Interviewer: The target is a Barstar (barnase inhibitor) domain-containing protein: MTELQDEAIRLGQHFLYAHCLAGLTKQQVLATISESFLFPKSLSKNLEALRVCLTETMFKAGPQTGFLVVLEQLPNTQKFDKEARETLLDVFRDAADYWAEKKVPFRVFYSFV

The starting antibody Fv is: VH: QVQLQESGPGLVKPSETLSLTCTVSGFSSLNIILHWVRQAPGKGLEWLGVINQFGYKRYNTPFTSRLTISVDTSKNQFSLKLSSVTAADTAVYYCARSEDGYFLHWGQGTLVTVSS VL: EIVLTQSPDFQSVTPKEKVTITCRASQSFDDGLHWYQQKPDQSPKLLIKHVSTLASGIPSRFSGSGSGTDFTLTINSLEAEDAATYYCQQTNTYPYTFGQGTKLEIK

Here is the predicted structure of the unmutated complex.
Amino acid sequence: MTELQDEAIRLGQHFLYAHCLAGLTKQQVLATISESFLFPKSLSKNLEALRVCLTETMFKAGPQTGFLVVLEQLPNTQKFDKEARETLLDVFRDAADYWAEKKVPFRVFYSFV
Amino acid sequence: QVQLQESGPGLVKPSETLSLTCTVSGFSSLNIILHWVRQAPGKGLEWLGVINQFGYKRYNTPFTSRLTISVDTSKNQFSLKLSSVTAADTAVYYCARSEDGYFLHWGQGTLVTVSS
Amino acid sequence: EIVLTQSPDFQSVTPKEKVTITCRASQSFDDGLHWYQQKPDQSPKLLIKHVSTLASGIPSRFSGSGSGTDFTLTINSLEAEDAATYYCQQTNTYPYTFGQGTKLEIK
């Protein structure tokens, strides 16, 4: 984590970091990510809204140098199962594809409980 | 549990820069979202801005040209600087930690008086 | 920016009465409306989060309700220790905003 943060600073990239508490549901994981990234609650209520915040909303904010995203301790429980994890990570994969078309680095690192 | 403590000079001259720190202790969460709020004597609460522990921040619109919020993660310290102060900036300044939007943990506040 | 207007600004109340404080928003939003109590020379203290959820350690005589643009804080049987100023806050959009406050005093 410290190494990745230092790299983002050195490259002038946005360091977007979220750390999940134990036992969170899908909605609670989404809320944790949105709050950690300082996205408006009104714009981040579901996965599609999160996708928009990571792409179109950030694009409209002006030129971007790049993003280094860290999602730590994503739950692996009945409340947040394999399907929930995969659909969340698909949002970040889509965001990476979006920024790749614009020649902007978008790297995602994640870990599970 | 989590404790927040504001510190800084109580008196600042007009046109100078107000500078405060907020020290966070008792921390057990890696997701620190820290807000600055002020309250002029006898008046209501005014939100100034927010910063996370990695330096990503947002300011209330009237303060974007004068306000700087920053963080030193090695010291668990959050800082506020407000330039070109006037008597209208006299207030009690609070730091507060949010969780899911609401402010659960507040510092005790520190009064800053802007006076010649 | 979402402006929150509280009513009344001030109320002098007899103990054991029911007190209702309203908070009206300039724009509709979901559930990011919170209530705080502030006593003289103290920091604000969270009472109600997300419209109606009582914060930990807050007496059950406090309750919250509302939706859209109209929100209410209720104190069912006022106690002397409830003399304070009460604020609503919205956290649905930036900038975060507070109502102007409602001061309650005990007769």

Designer: All structures and binding outcomes here are computational predictions, and none has been measured.

Interviewer: Numbering sequentially along each chain, with H: for heavy, L: for light and target residues unprefixed, what happens with N to L at position H:31, Y to R at H:56, G to A at L:32 and N to D at L:92?

Designer: The predicted effect is neutral, so the starting sequence remains the working design. H:L31 leaves H19 for S36, while H:R56 keeps touching L38 and trades packing on F37 for a hydrogen bond to its backbone. L:A32 grazes K41, and L:D92 rests against S42 without the former hydrogen bonds. Elsewhere, H:D100 gains a salt bridge with K41, perhaps offsetting bonds lost at E35.

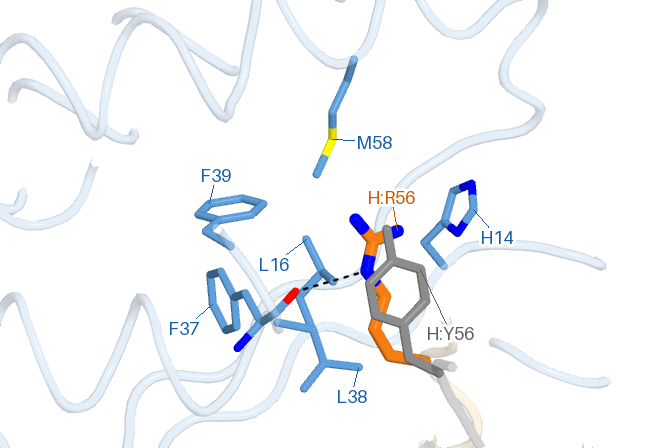
Y to R at position H:56 near F37 and L38, with the old side chain gray, the new one orange and target residues blue. Dashes in these pictures mark polar contacts in a single prediction; the text counts only contacts that most of the models share.

Interviewer: What about K to R at position H:57?

Designer: It is predicted to be harmless, but isn't kept. Either positively charged side chain only brushes L38.

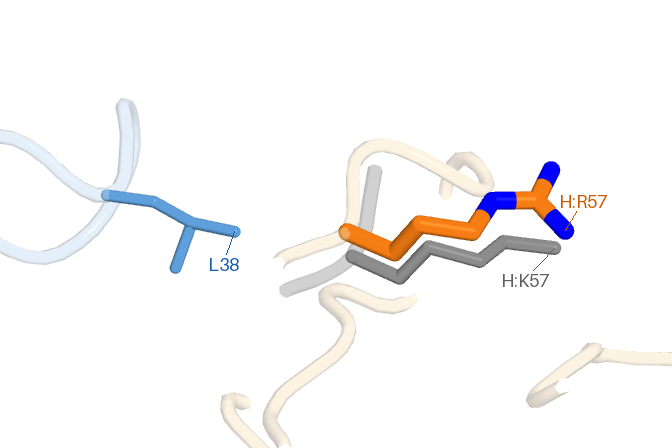
K to R at position H:57, beside target L38.

Interviewer: And F to I at position H:54?

Designer: The modelled interface deteriorates sharply. H:F54 nestles against M1, Q5, F15 and Y17, a patch that probably suits a flat ring better than a branched side chain. The mutant can't be placed reliably, so its contacts are unknown.

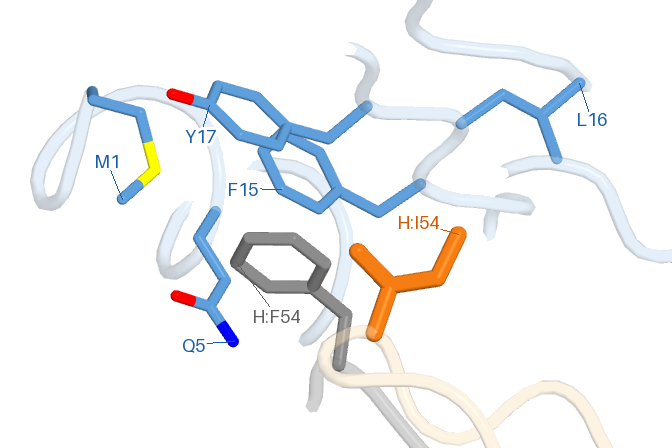
F to I at position H:54, overlaid on the earlier pose near M1, Q5, F15 and Y17.

Interviewer: How does D to G at position H:100 fare?

Designer: Predicted binding hardly changes, and the working design stays. The hydrogen bond to E35 comes from the binder's backbone, which glycine also supplies, so the aspartate side chain seems dispensable.

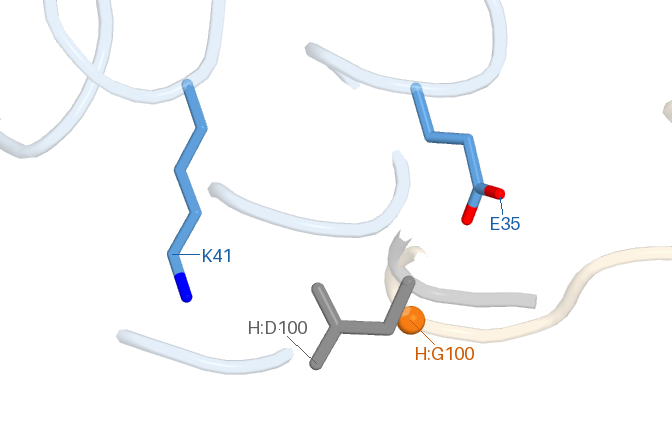
D to G at position H:100, with target E35 and K41.

Interviewer: What does Y to V at position H:56 do?

Designer: It is predicted to diminish binding. The tyrosine lies against F37 and L38, which valine may be too short to reach, though no dependable pose is available to confirm that.

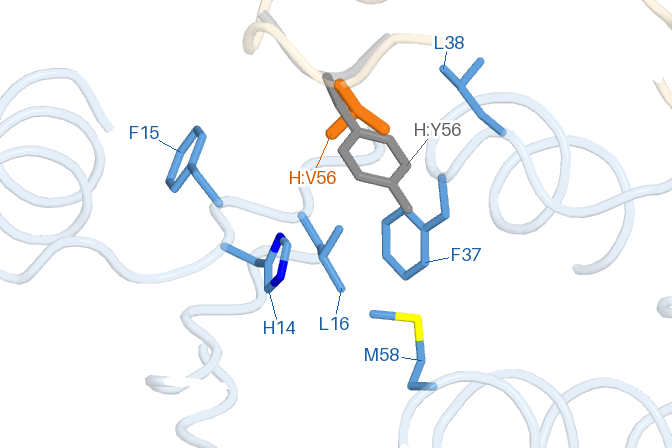
Y to V at position H:56, overlaid on the earlier pose near F37 and L38.

Interviewer: And N to G at position L:92?

Designer: The modelled interface is about as good as before, and the mutation isn't retained. Glycine keeps the backbone-to-backbone bond with S42 but loses that with K41, which now forms a salt bridge with H:D100.

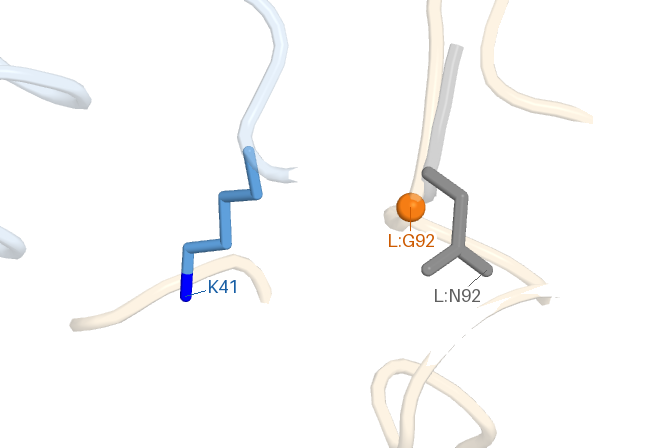
N to G at position L:92, beside target K41.

Interviewer: What comes of D to L at position H:100?

Designer: It is predicted to boost binding greatly, and this becomes the working design. Leucine preserves the backbone bond to E35 and adds packing against A31 and T32, suggesting that this helix face prefers a nonpolar partner to a charge. H:Y56 also shifts from F37 and L38 to hydrogen-bond with the F15 backbone.

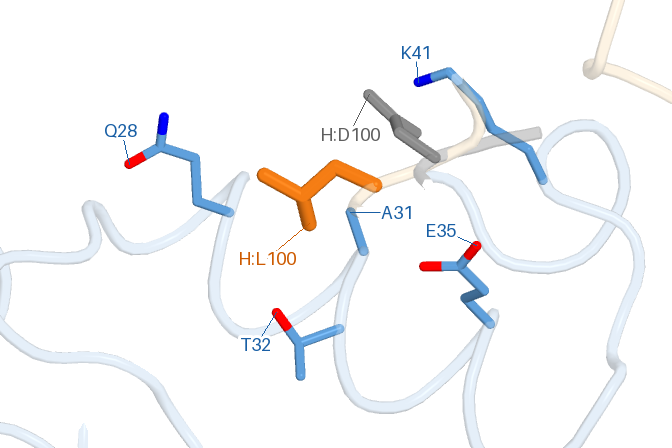
D to L at position H:100, with target A31, T32 and E35.

Interviewer: From there, what about L to H at position H:100?

Designer: The predicted effect is strongly negative, so leucine stays. The E35 bond survives, but the packing against A31 and T32 disappears and H:Y56 returns to its earlier partners. The more polar, rigid histidine apparently fits this helix poorly.

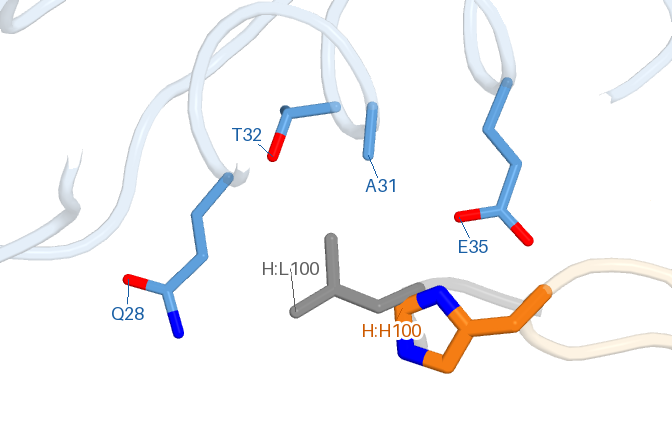
L to H at position H:100, with target A31, T32 and E35.

Interviewer: How about N to I at position H:31?

Designer: That is predicted to be very harmful. Isoleucine touches Y17, A18 and H19 but cannot make asparagine's hydrogen bond to the H19 backbone. The earlier design with H:L31 also lost that bond, at no net cost, so the contacts don't fully explain this result.

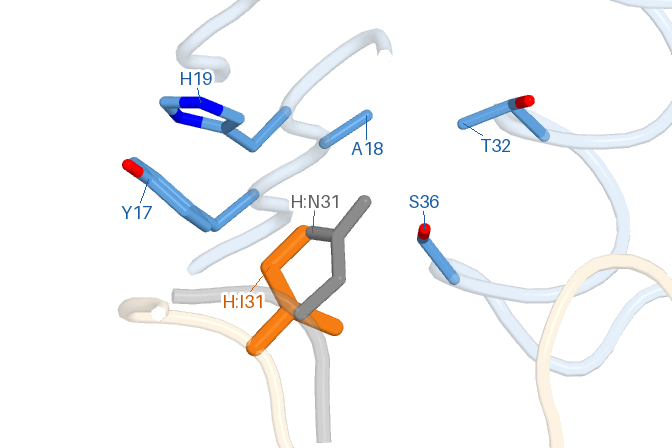
N to I at position H:31, near target Y17, A18 and H19.

Interviewer: Suppose a design combines L to I at position H:30, F to L at H:54, Y to F at H:56 and N to D at L:92?

Designer: The modelled interface deteriorates badly. H:I30 moves from Y17 to M1, and H:L54 loses M1 and Y17. H:F56, lacking a hydroxyl, touches H14 and L16 without bonding to F15. L:D92 gains a salt bridge with K41, while H:N31 loses its H19 bond and L:Y94 leaves L38. No single mutation can be blamed.

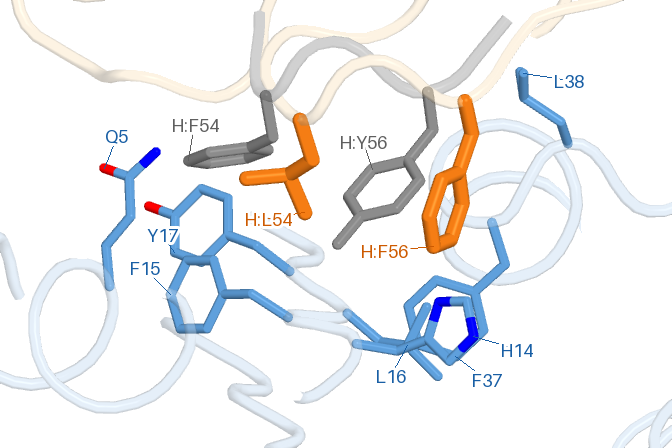
F to L at position H:54 and Y to F at H:56, near target Q5, H14, F15 and Y17.

Interviewer: And Y to I at position L:94?

Designer: It is predicted to diminish binding severely. Tyrosine covers L38 and P40 in a target loop, whereas isoleucine only skims them, probably for lack of reach. New H:Y56 contacts with L16 and L38 don't compensate.

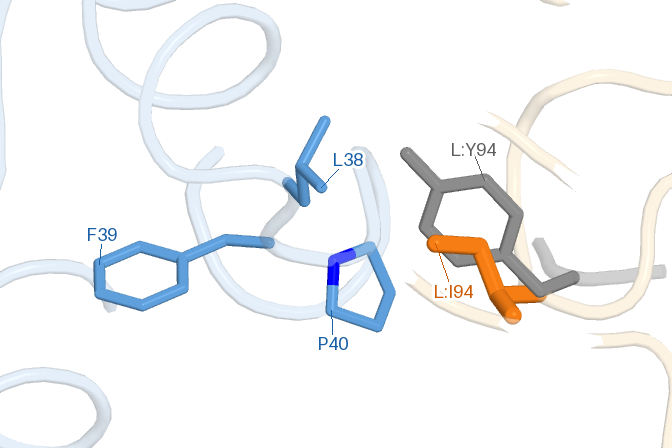
Y to I at position L:94, with target L38, F39 and P40.

Interviewer: What happens with G to L at position H:101?

Designer: The modelled interface improves, and the mutation joins the working design. The backbone still bonds to E35, while the new side chain lies against E35 and K41, plausibly along their nonpolar stems. H:L100 exchanges A31 for Q28, and L:T93 gains a hydrogen bond to S42.

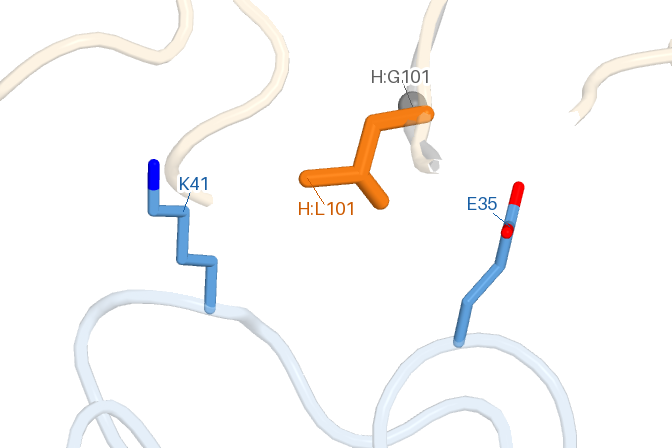
G to L at position H:101, beside target E35 and K41.

Interviewer: What about E to H at position H:99?

Designer: The predicted effect is negative. Glutamate only grazes L21 and E35, whereas histidine settles against L21 and H:L100 regains A31. These added contacts don't explain the decline.

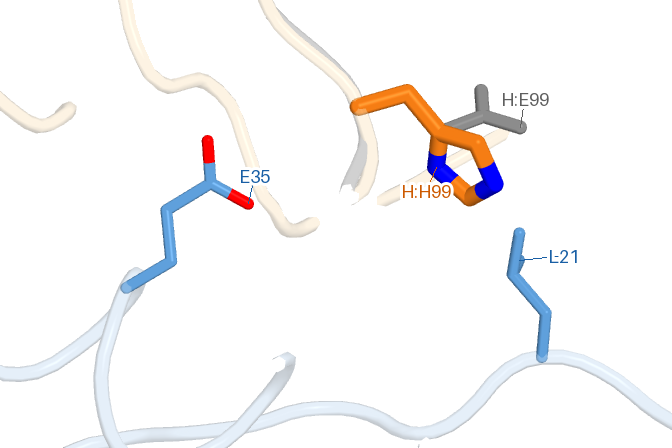
E to H at position H:99, near target L21 and E35.

Interviewer: How does a design do with Y to I at position H:56, E to L at H:99, N to Y at L:92 and Y to D at L:94?

Designer: Together they are predicted to be highly harmful. They remove the tyrosines that meet H14 and F15 on one side and L38 and P40 on the other. That may matter, but without a trustworthy pose the cause remains uncertain.

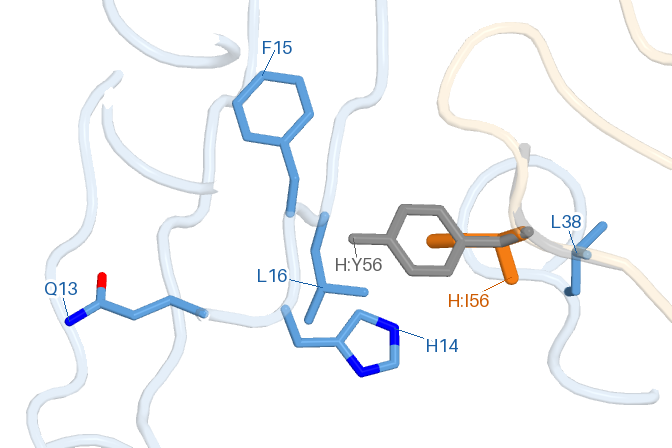
Y to I at position H:56, overlaid on the earlier pose near target H14 and F15.

Interviewer: And K to T at position H:57, L to F at H:101, Y to A at H:102 and N to D at L:92?

Designer: The predicted effect is positive, and all four enter the working design. H:F101 retains leucine's contacts and extends to A31 and S34. L:D92 keeps the backbone bonds while its negative charge pairs with K41. H:57 still only brushes L38, and H:102 has no stable contact either way. H:L100 regains A31 and L:Y94 bonds to the L38 backbone, though L:T93 loses its S42 bond. The ring and salt bridge are plausible contributors, but neither is isolated.

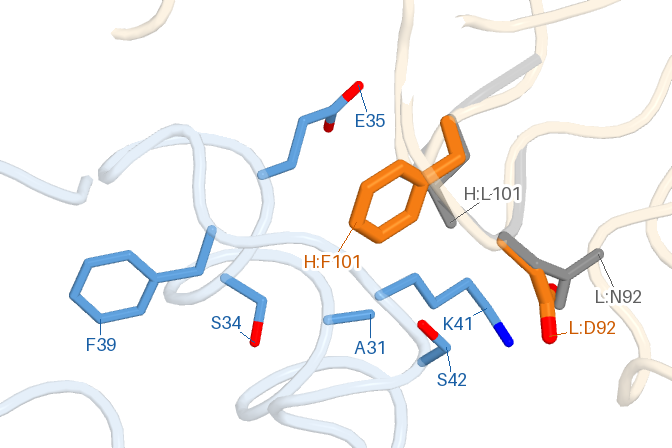
L to F at position H:101 and N to D at L:92, with target A31, S34, E35, K41 and S42.

Interviewer: What does Y to R at position H:56 do on its own?

Designer: Here the modelled interface deteriorates. Arginine hydrogen-bonds to H14 and touches L16 and L38, but gives up tyrosine's packing and bond at F15. The starting design lacked those F15 contacts, which may be why arginine was tolerated there, albeit among other mutations.

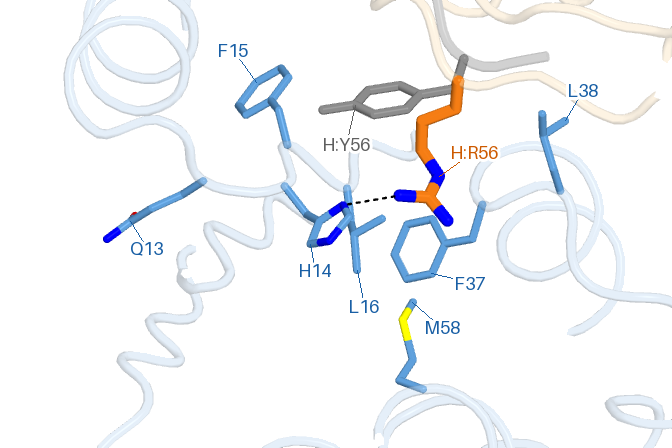
Y to R at position H:56, near target H14, F15, L16 and L38.

Interviewer: And F to H at position H:54?

Designer: Predicted binding is essentially unchanged, so phenylalanine stays. Histidine loses M1 but holds Q5, F15 and Y17, consistent with a preference for flat rings. H:N31 loses its H19 contacts without evident cost.

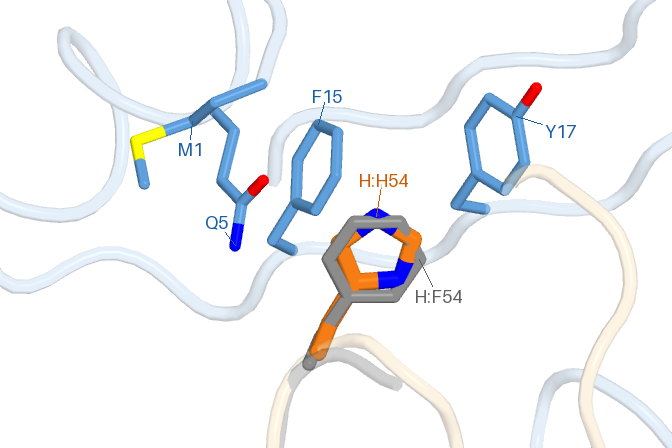
F to H at position H:54, with target M1, Q5, F15 and Y17.

Interviewer: Which design is best overall?

Designer: The working design, whose predicted binding is far better than at the start and whose interface is modelled with confidence. It carries H:T57, H:L100, H:F101, H:A102 and L:D92: VH: QVQLQESGPGLVKPSETLSLTCTVSGFSSLNIILHWVRQAPGKGLEWLGVINQFGYTRYNTPFTSRLTISVDTSKNQFSLKLSSVTAADTAVYYCARSELFAFLHWGQGTLVTVSS VL: EIVLTQSPDFQSVTPKEKVTITCRASQSFDDGLHWYQQKPDQSPKLLIKHVSTLASGIPSRFSGSGSGTDFTLTINSLEAEDAATYYCQQTDTYPYTFGQGTKLEIK

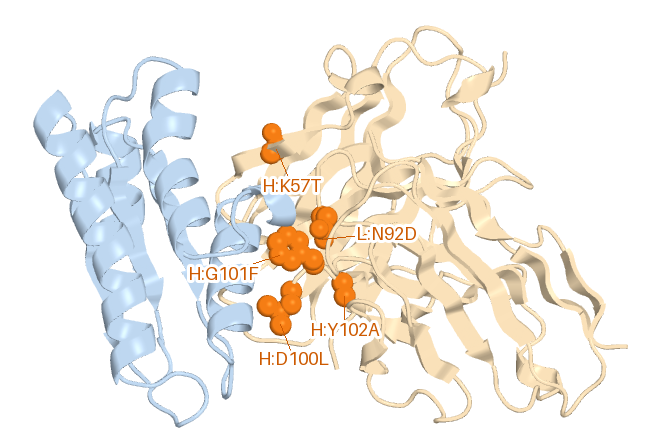
The final complex, with the target pale blue, the binder pale orange and side chains that differ from the start as orange spheres.

Interviewer: So what does this target want from a binder?

Designer: The predictions favor nonpolar bulk against the helix around A31 and E35, with leucine at H:100 and leucine or phenylalanine at H:101, their backbones bonding to E35. They also favor a flat ring at H:54, tyrosine at H:56 beside F15, and tyrosine at L:94 over L38 and P40. L:92 bonds mainly through its backbone, and aspartate there can pair with K41. They disfavor histidine at H:99 or H:100, isoleucine at H:31, and swapping the rings at H:54, H:56 or L:94 for branched aliphatic side chains.